Substitutions in a nanobody designed against a DUF6950 protein

The target was a DUF6950 domain-containing protein from Bosea spartocytisi, possibly one domain of it: MTLADYLRDGAARPFAWDACDCCSWACAWVMLRRGVDPSQPWRGRYRTARGAIRQIRRAGGDFLDVVSKAMAAAGLVETSEPQSGDVGLVQTPAGLALAIRTPLGWAAKAERGIAAAPFRCLRAWSV

The starting binder was a 115-residue nanobody: QVQLVESGGGLVQAGGSLRLSCAASGFTVSNYIMYWYRQAPGKEREWVAAILAVSGAAEYADSVKGRFTISRDNAKNTVYLQMNSLKPEDTAVYYCYVSRGGNYWGQGTQVTVSA

Co-folded model of the target and the binder:
Amino acid sequence: MTLADYLRDGAARPFAWDACDCCSWACAWVMLRRGVDPSQPWRGRYRTARGAIRQIRRAGGDFLDVVSKAMAAAGLVETSEPQSGDVGLVQTPAGLALAIRTPLGWAAKAERGIAAAPFRCLRAWSV
Amino acid sequence: QVQLVESGGGLVQAGGSLRLSCAASGFTVSNYIMYWYRQAPGKEREWVAAILAVSGAAEYADSVKGRFTISRDNAKNTVYLQMNSLKPEDTAVYYCYVSRGGNYWGQGTQVTVSA
């Protein structure tokens, strides 16, 4: 499947903390591209924003550190020049989220589809 | 309650075909990415195929690409794995999987491919 197919499907799916949230959506893309799910340690263990934060903190450290360790364990290499289809941890108005790089900026899962903008990227990984 | 029940496994000679079914209840399969995994004895469970929720687009592990086809029948709330040109290395327990408020696995169905 293409990045465009995945973005279209994500835009049509409602946001749900247990199936399609700000972290699991991008990690499912990595799974489909690389055969490994970076979020597997915490995927599906929450139904609310508070629960999702709790599961991430249980994995140890702050959010950036936890995500970075998970990406490294999944074999993803950090990049300072993200390309379309790469993933990054970005700052959105709703908080930190994992997003997928597109020609138009970063696409992150939002309550009503996909929010795409040139969000500030804290760290990115080649996919 | 979310439940996944696989069926269609069996013994088949190399080069043969099987179709696995995953009957789902407690949720609508077309609202979630549905996955097939497999686990050979003494090995880690490995991903085989996935089907996207809305579009129904499919993706496959390299080892099965061109031989296996994932599909679904929304009216029956069922996901399928058509396995063609089977090889002895395809011998494994095959699991249906969904992530939905938790990790949900079926009981698995055994596929055995003889040389």
């Amino acid at each position: 499947m293409t990045l465009a197919d995945y973005l279209r499907d994500g835009a049509a799916r409602p946001f749900a903390w247990d199936a399609c949230d700000c972290c699991s959506w991008a990690c499912a893309w990595v799974m489909l591209r690389r055969g490994v799910d970076p979020s597997q340690p915490w995927r599906g263990r929450y139904r609310t924003a508070r629960g999702a934060i709790r599961q991430i903190r249980r994995a140890g450290g702050d959010f950036l550190d936890v995500v970075s360790k998970a990406m490294a364990a999944a074999g993803l290499v950090e990049t300072s020049e993200p390309q379309s289809g790469d993933v990054g941890l970005v700052q959105t108005p709703a908080g930190l989220a994992l997003a997928i790089r597109t020609p138009l900026g970063w696409a992150a899962k939002a309550e009503r589809g996909i929010a795409a903008a040139p969000f500030r990227c804290l760290r990115a990984w080649s996919v | 309650q979310v439940q996944l029940v696989e069926s269609g496994g069996g013994l088949v000679q190399a080069g043969g075909s099987l179709r696995l079914s995953c009957a789902a209840s407690g949720f609508t399969v077309s609202n979630y990415i549905m996955y097939w995994y497999r686990q050979a004895p003494g090995k880690e469970r490995e991903w085989v195929a996935a089907i996207l929720a809305v579009s129904g687009a499919a993706e496959y592990a390299d080892s099965v690409k061109g031989r296996f086809t994932i599909s679904r029948d929304n009216a029956k709330n069922t996901v399928y794995l058509q396995m063609n040109s089977l090889k002895p290395e395809d011998t494994a327990v095959y699991y249906c999987y969904v992530s939905r408020g938790g990790n949900y696995w079926g009981q698995g169905t055994q596929v055995t491919v003889s040389a």

Residues are numbered sequentially along each chain, without an antibody numbering scheme. No assay was run, so every structure and effect on binding below was a model's prediction.

The site included target helix residues Y6, D9, A12, M31 and L32, and loop residues M1, R13, P14, D18, A19, D37, S39, R43 and R47. At the start, the binder's CDR2 loop lay over the target's N-terminal stretch, framework residues Y37 and W47 met target M31, CDR1 touched target Y6 and A19, and CDR3 reached target D18 and R43. Each candidate was built from, and compared with, the best design so far, called the parent sequence.

The first candidate was L52T, in CDR2, where the leucine rested against target M1, Y6 and D9. The variant was predicted to underperform the parent sequence and was dropped. The model could not place it on the target with confidence. Threonine is shorter and more polar than leucine, and probably covered the methionine and tyrosine less well.

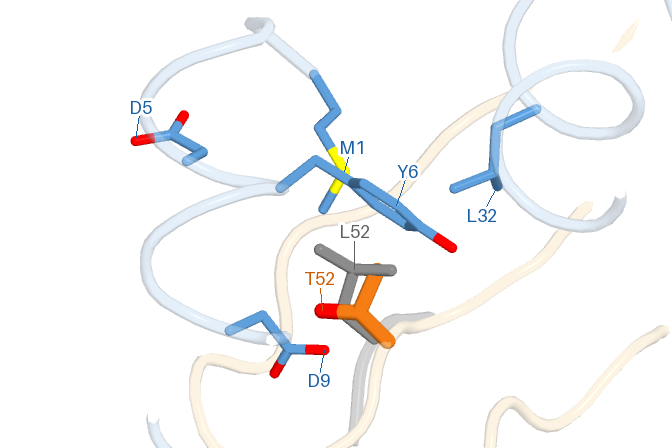
L52T beside target M1, Y6, D9 and L32, with the old side chain gray, the new one orange and target residues blue. The close-ups each come from a single predicted structure, whose polar contacts are dashed; some don't hold up in repeat predictions, and the text doesn't count them.

A58G removed a methyl group from a CDR2 residue that only grazed target M1. The variant behaved as a compromised binder in the model and was not kept. No reliable binding arrangement emerged, a result that so faint a contact did not explain.

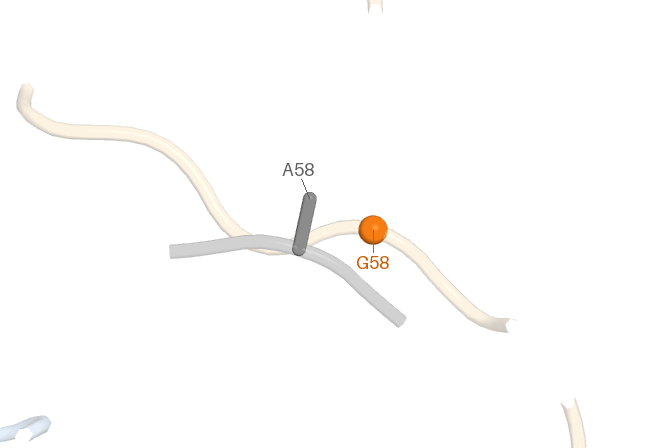
A58G, with no target residue close enough to be drawn.

R100N replaced a CDR3 arginine that had only marginal contact with target D18. For this binder, the substitution was predicted to help binding greatly, and it entered the parent sequence. The backbone of N100 hydrogen-bonded to target R47, and binder S99 gained a hydrogen bond to target D18. Binder G101 traded its backbone-to-backbone bond with D18 for new bonds from its backbone to target D18 and R47. Removing a long, positive side chain may have let the loop settle nearer the positive R47.

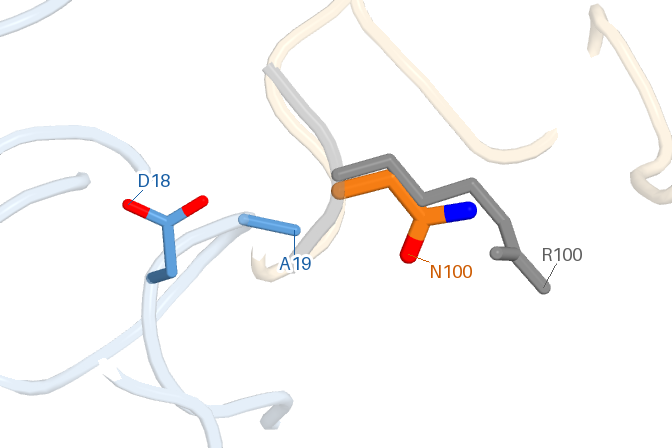
R100N with target D18 and A19.

Next came S99R, at a CDR3 serine that hydrogen-bonded to target D18 and leaned on R43. With S99R in place, predicted binding rose, and it was carried forward. The arginine formed salt bridges with target D18 and D37, hydrogen-bonded to S39 and the D18 backbone, and lay against D18 and R43. Binder N103 also settled against target R43, while N100 lost its bond to R47. Arginine's reach and broad, charged tip probably let it engage two aspartates at once.

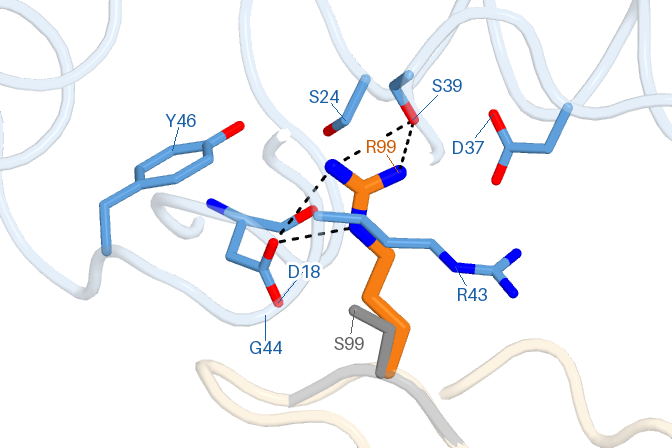
S99R among target D18, D37, S39 and R43.

L52Y put an aromatic ring in place of the CDR2 leucine touching target M1, Y6 and D9. The variant was predicted to underperform the parent sequence by a wide margin, so leucine stayed. No trustworthy complex was obtained. Taken with the threonine result, this suggested a snug space that suited leucine's size and shape.

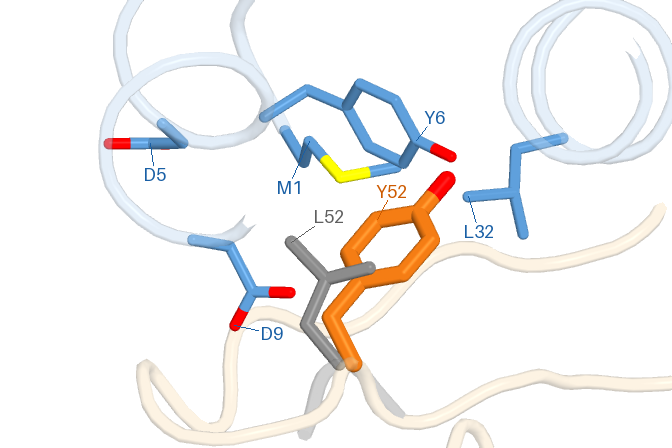
L52Y, laid onto the earlier design's pose, with target M1, Y6, D9 and L32.

G101E added an acidic side chain to the CDR3 glycine whose backbone bonded to target D18 and R47. The variant behaved as a weaker binder in the prediction and was set aside. The glutamate formed a salt bridge with target R47 and kept the backbone bond to D18, but lost the one to R47. Binder N31, R99 and G102 also gained hydrogen bonds, to target R13, Y46 and D18 respectively. These additions did not account for the decline; perhaps the loop needed glycine's flexibility, or the new charge sat too near target D18.

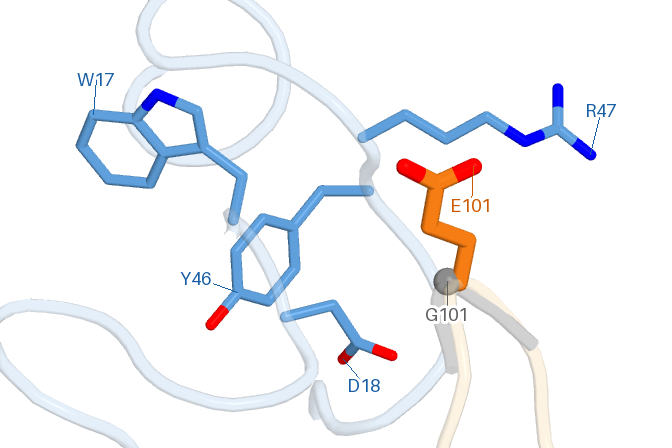
G101E with target W17, D18, Y46 and R47.

N103Y changed a CDR3 asparagine that lay against target R43 and hydrogen-bonded to its backbone. For this binder, the substitution was predicted to hinder binding severely, and it was discarded. The model found no dependable placement for it. A tyrosine can stack on arginine, but here it probably could not reproduce the short amide's bond to the main chain.

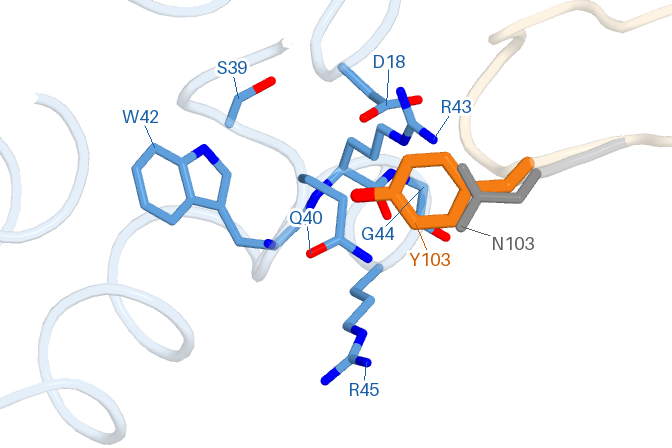
N103Y, laid onto the earlier design's pose, near target S39, W42, R43 and G44.

V54R+S55T+A58G altered three CDR2 positions together. The backbones of V54 and S55 hydrogen-bonded to target D9, V54 also touched target A12 and R13, and A58 grazed target M1. With all three in place, predicted binding rose, and the set joined the parent sequence. R54 rested on target A12, T55 and G58 only brushed D9 and M1 respectively, and both bonds to D9 were gone. In CDR1, N31 gained contact with target P14 and I33 with R13, while binder A53 left R13 and E59 no longer nestled against M1. The binder may have shifted to a better overall fit. No single substitution could be credited, and A58G had been unfavorable alone in an earlier background.

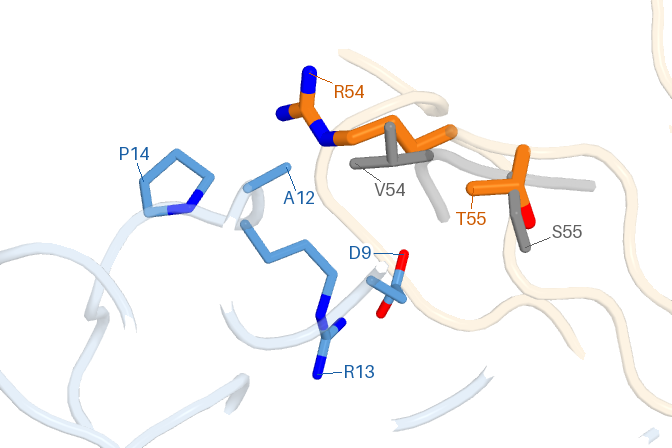
V54R and S55T with target D9, A12, R13 and P14.

R99Y replaced the CDR3 arginine that bridged target D18 and D37 and bonded to S39. The variant was predicted to fall far short of the parent sequence and was dropped. The tyrosine lay against target R43 and G44 without any of the arginine's polar bonds. Binder G101 lost its bond to target D18, and I33 moved from target R13 to Y6. Bulk apparently could not stand in for charge pairing.

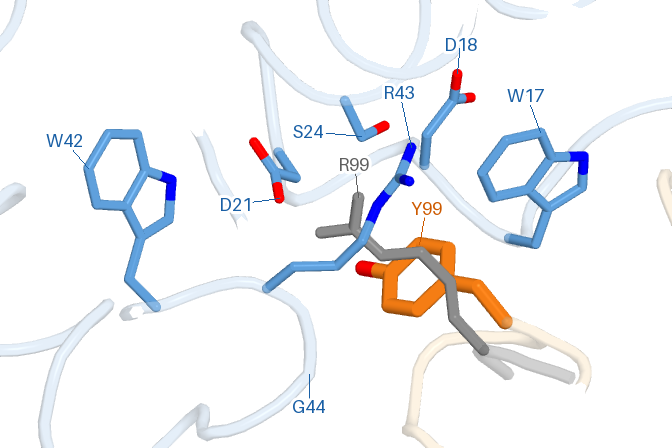
R99Y with target D18, S24, R43 and G44.

N31D put a negative charge on the CDR1 residue touching target P14. In the model, the variant behaved as a binder equivalent to the parent sequence, which was left unchanged. The aspartate kept the proline contact and formed no salt bridge with neighboring target R13. The two side chains are nearly the same shape, which was probably what this contact required.

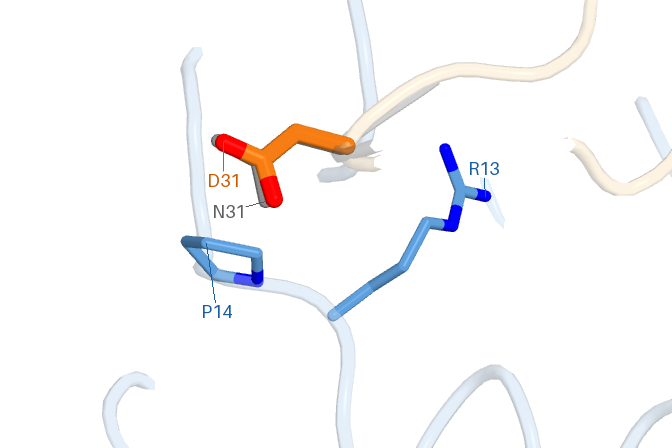
N31D with target R13 and P14.

L52R brought a long, charged side chain to the CDR2 leucine's place against target M1, Y6 and D9. For this binder, the substitution was expected to hinder binding greatly, and it was not adopted. The complex could not be modelled convincingly. Although D9 offered a possible charge partner, this spot seemed to prefer a medium-sized, nonpolar residue, consistent with the threonine and tyrosine results.

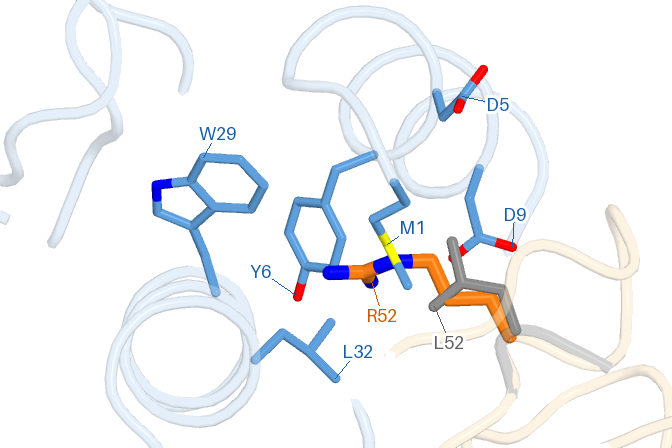
L52R, laid onto the earlier design's pose, with target M1, D5, Y6 and D9.

G102S added a small side chain to a CDR3 glycine in light contact with target D18 and G44. With G102S in place, predicted binding fell sharply, so glycine was retained. The serine made no consistent contact with the target. Binder G101 lost its bonds to target D18 and R47, Y32 came off target A19, and R99 sat close to the like charge of target R43. The glycine probably allowed a loop shape that positioned its neighbors.

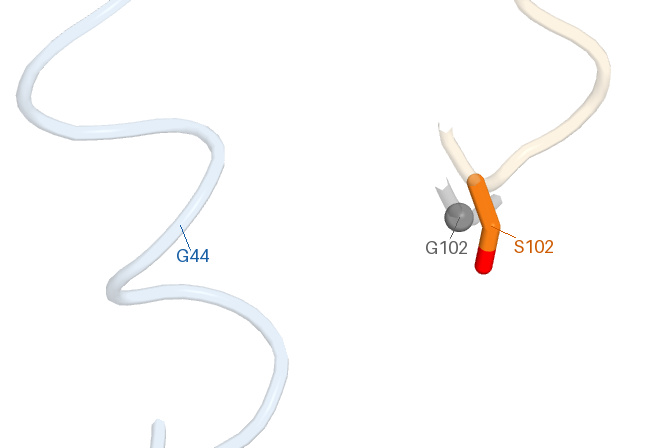
G102S with target G44.

R99Q exchanged the arginine paired with target D18 and D37 for a neutral amide. The variant was predicted to underperform the parent sequence substantially and was rejected. Glutamine still hydrogen-bonded to target D18, including its backbone, and lay against D18 and R43. The salt bridges and the bond to target S39 disappeared, and binder N103 no longer rested on R43. Hydrogen bonding to D18 alone seemed insufficient.

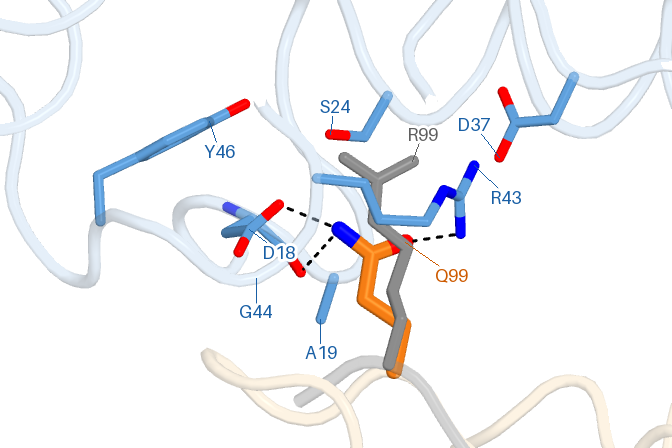
R99Q with target D18, D37, R43 and G44.

R99N placed a shorter amide at the same position, where arginine linked target D18, D37 and S39. The variant behaved as a badly compromised binder in the prediction, and arginine stayed. Asparagine made the same kinds of contact as glutamine, again missing target D37 and S39. Binder N31 also lost target P14, and G101 lost its bond to D18. Lack of charge and reach was again the likely cause.

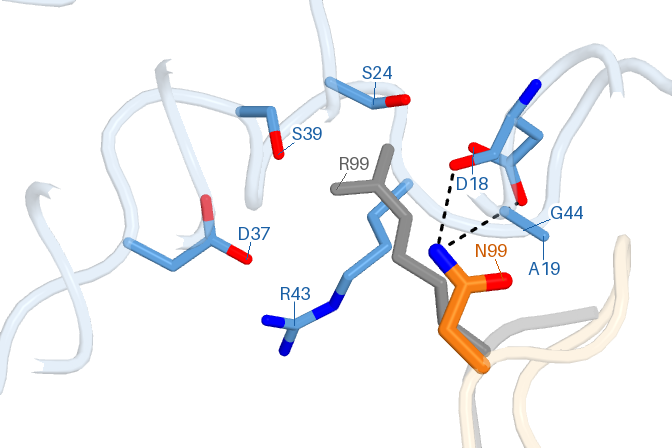
R99N with target D18, D37, S39 and R43.

R99A cut that arginine, with its bonds to target D18, D37 and S39, back to a methyl group. For this binder, the change was predicted to hinder binding strongly, and it was not kept. The model gave no credible bound arrangement, plausibly because alanine could supply none of those side-chain bonds.

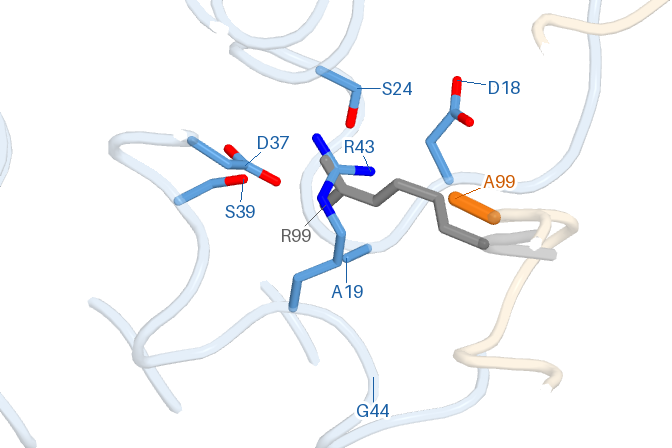
R99A with target D18, D37, S39 and R43.

G102F introduced a large ring at the CDR3 glycine that skimmed target D18 and G44. With G102F in place, predicted binding fell steeply, and the candidate was discarded. Its position on the target remained uncertain. Since even serine had been costly here, the loop probably needed glycine's backbone freedom or had little room for a side chain.

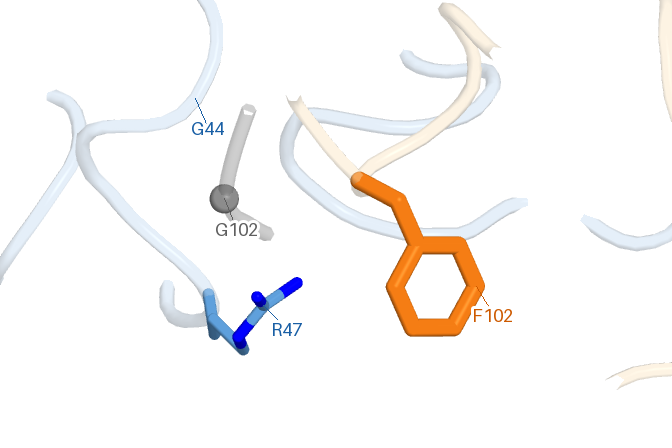
G102F with target G44 and R47.

Y32W enlarged the CDR1 aromatic residue resting on target A19. The variant was predicted to underperform the parent sequence, so tyrosine remained. Tryptophan kept the A19 contact and gained no other, and the contacts offered no clear reason for the loss.

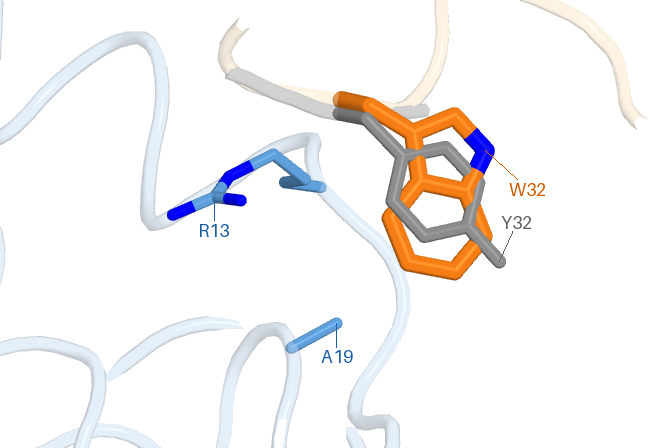
Y32W with target R13 and A19.

The best design overall carried V54R+S55T+A58G+S99R+R100N. It was predicted to bind far better than the starting nanobody, with a confidently modelled interface: QVQLVESGGGLVQAGGSLRLSCAASGFTVSNYIMYWYRQAPGKEREWVAAILARTGAGEYADSVKGRFTISRDNAKNTVYLQMNSLKPEDTAVYYCYVRNGGNYWGQGTQVTVSA

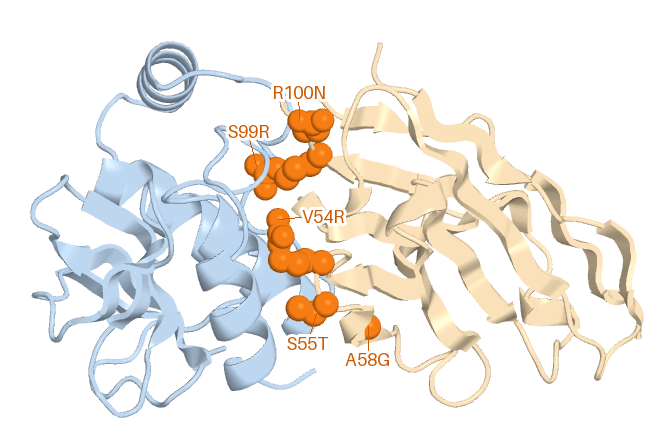
The whole final complex, with the target pale blue, the binder pale orange and side chains that differ from the start shown as orange spheres.

For this target, the predictions favored a CDR3 fitted closely to the charged loop residues. Arginine at binder position 99 paired with target D18 and D37 and bonded to S39; serine, tyrosine, glutamine, asparagine and alanine all scored below it. Asparagine was preferred to arginine at 100, glycine at 101 and 102, and asparagine to tyrosine at 103, against target R43. Binder Y97 and Y104 also bonded to target R43 and R47, though neither was varied.

Elsewhere, the predictions favored leucine at binder position 52, against target M1, Y6 and D9, and tyrosine over tryptophan at 32, while 31 accepted asparagine or aspartate. R54, T55 and G58 were supported only as a set. Untested contacts included binder W47 on target M31 and G35, and binder E59 on target M1 and L32. The changes to avoid were removing the arginine at 99, adding side chains to the two CDR3 glycines, enlarging 103 to an aromatic ring, and making 52 polar, charged or aromatic.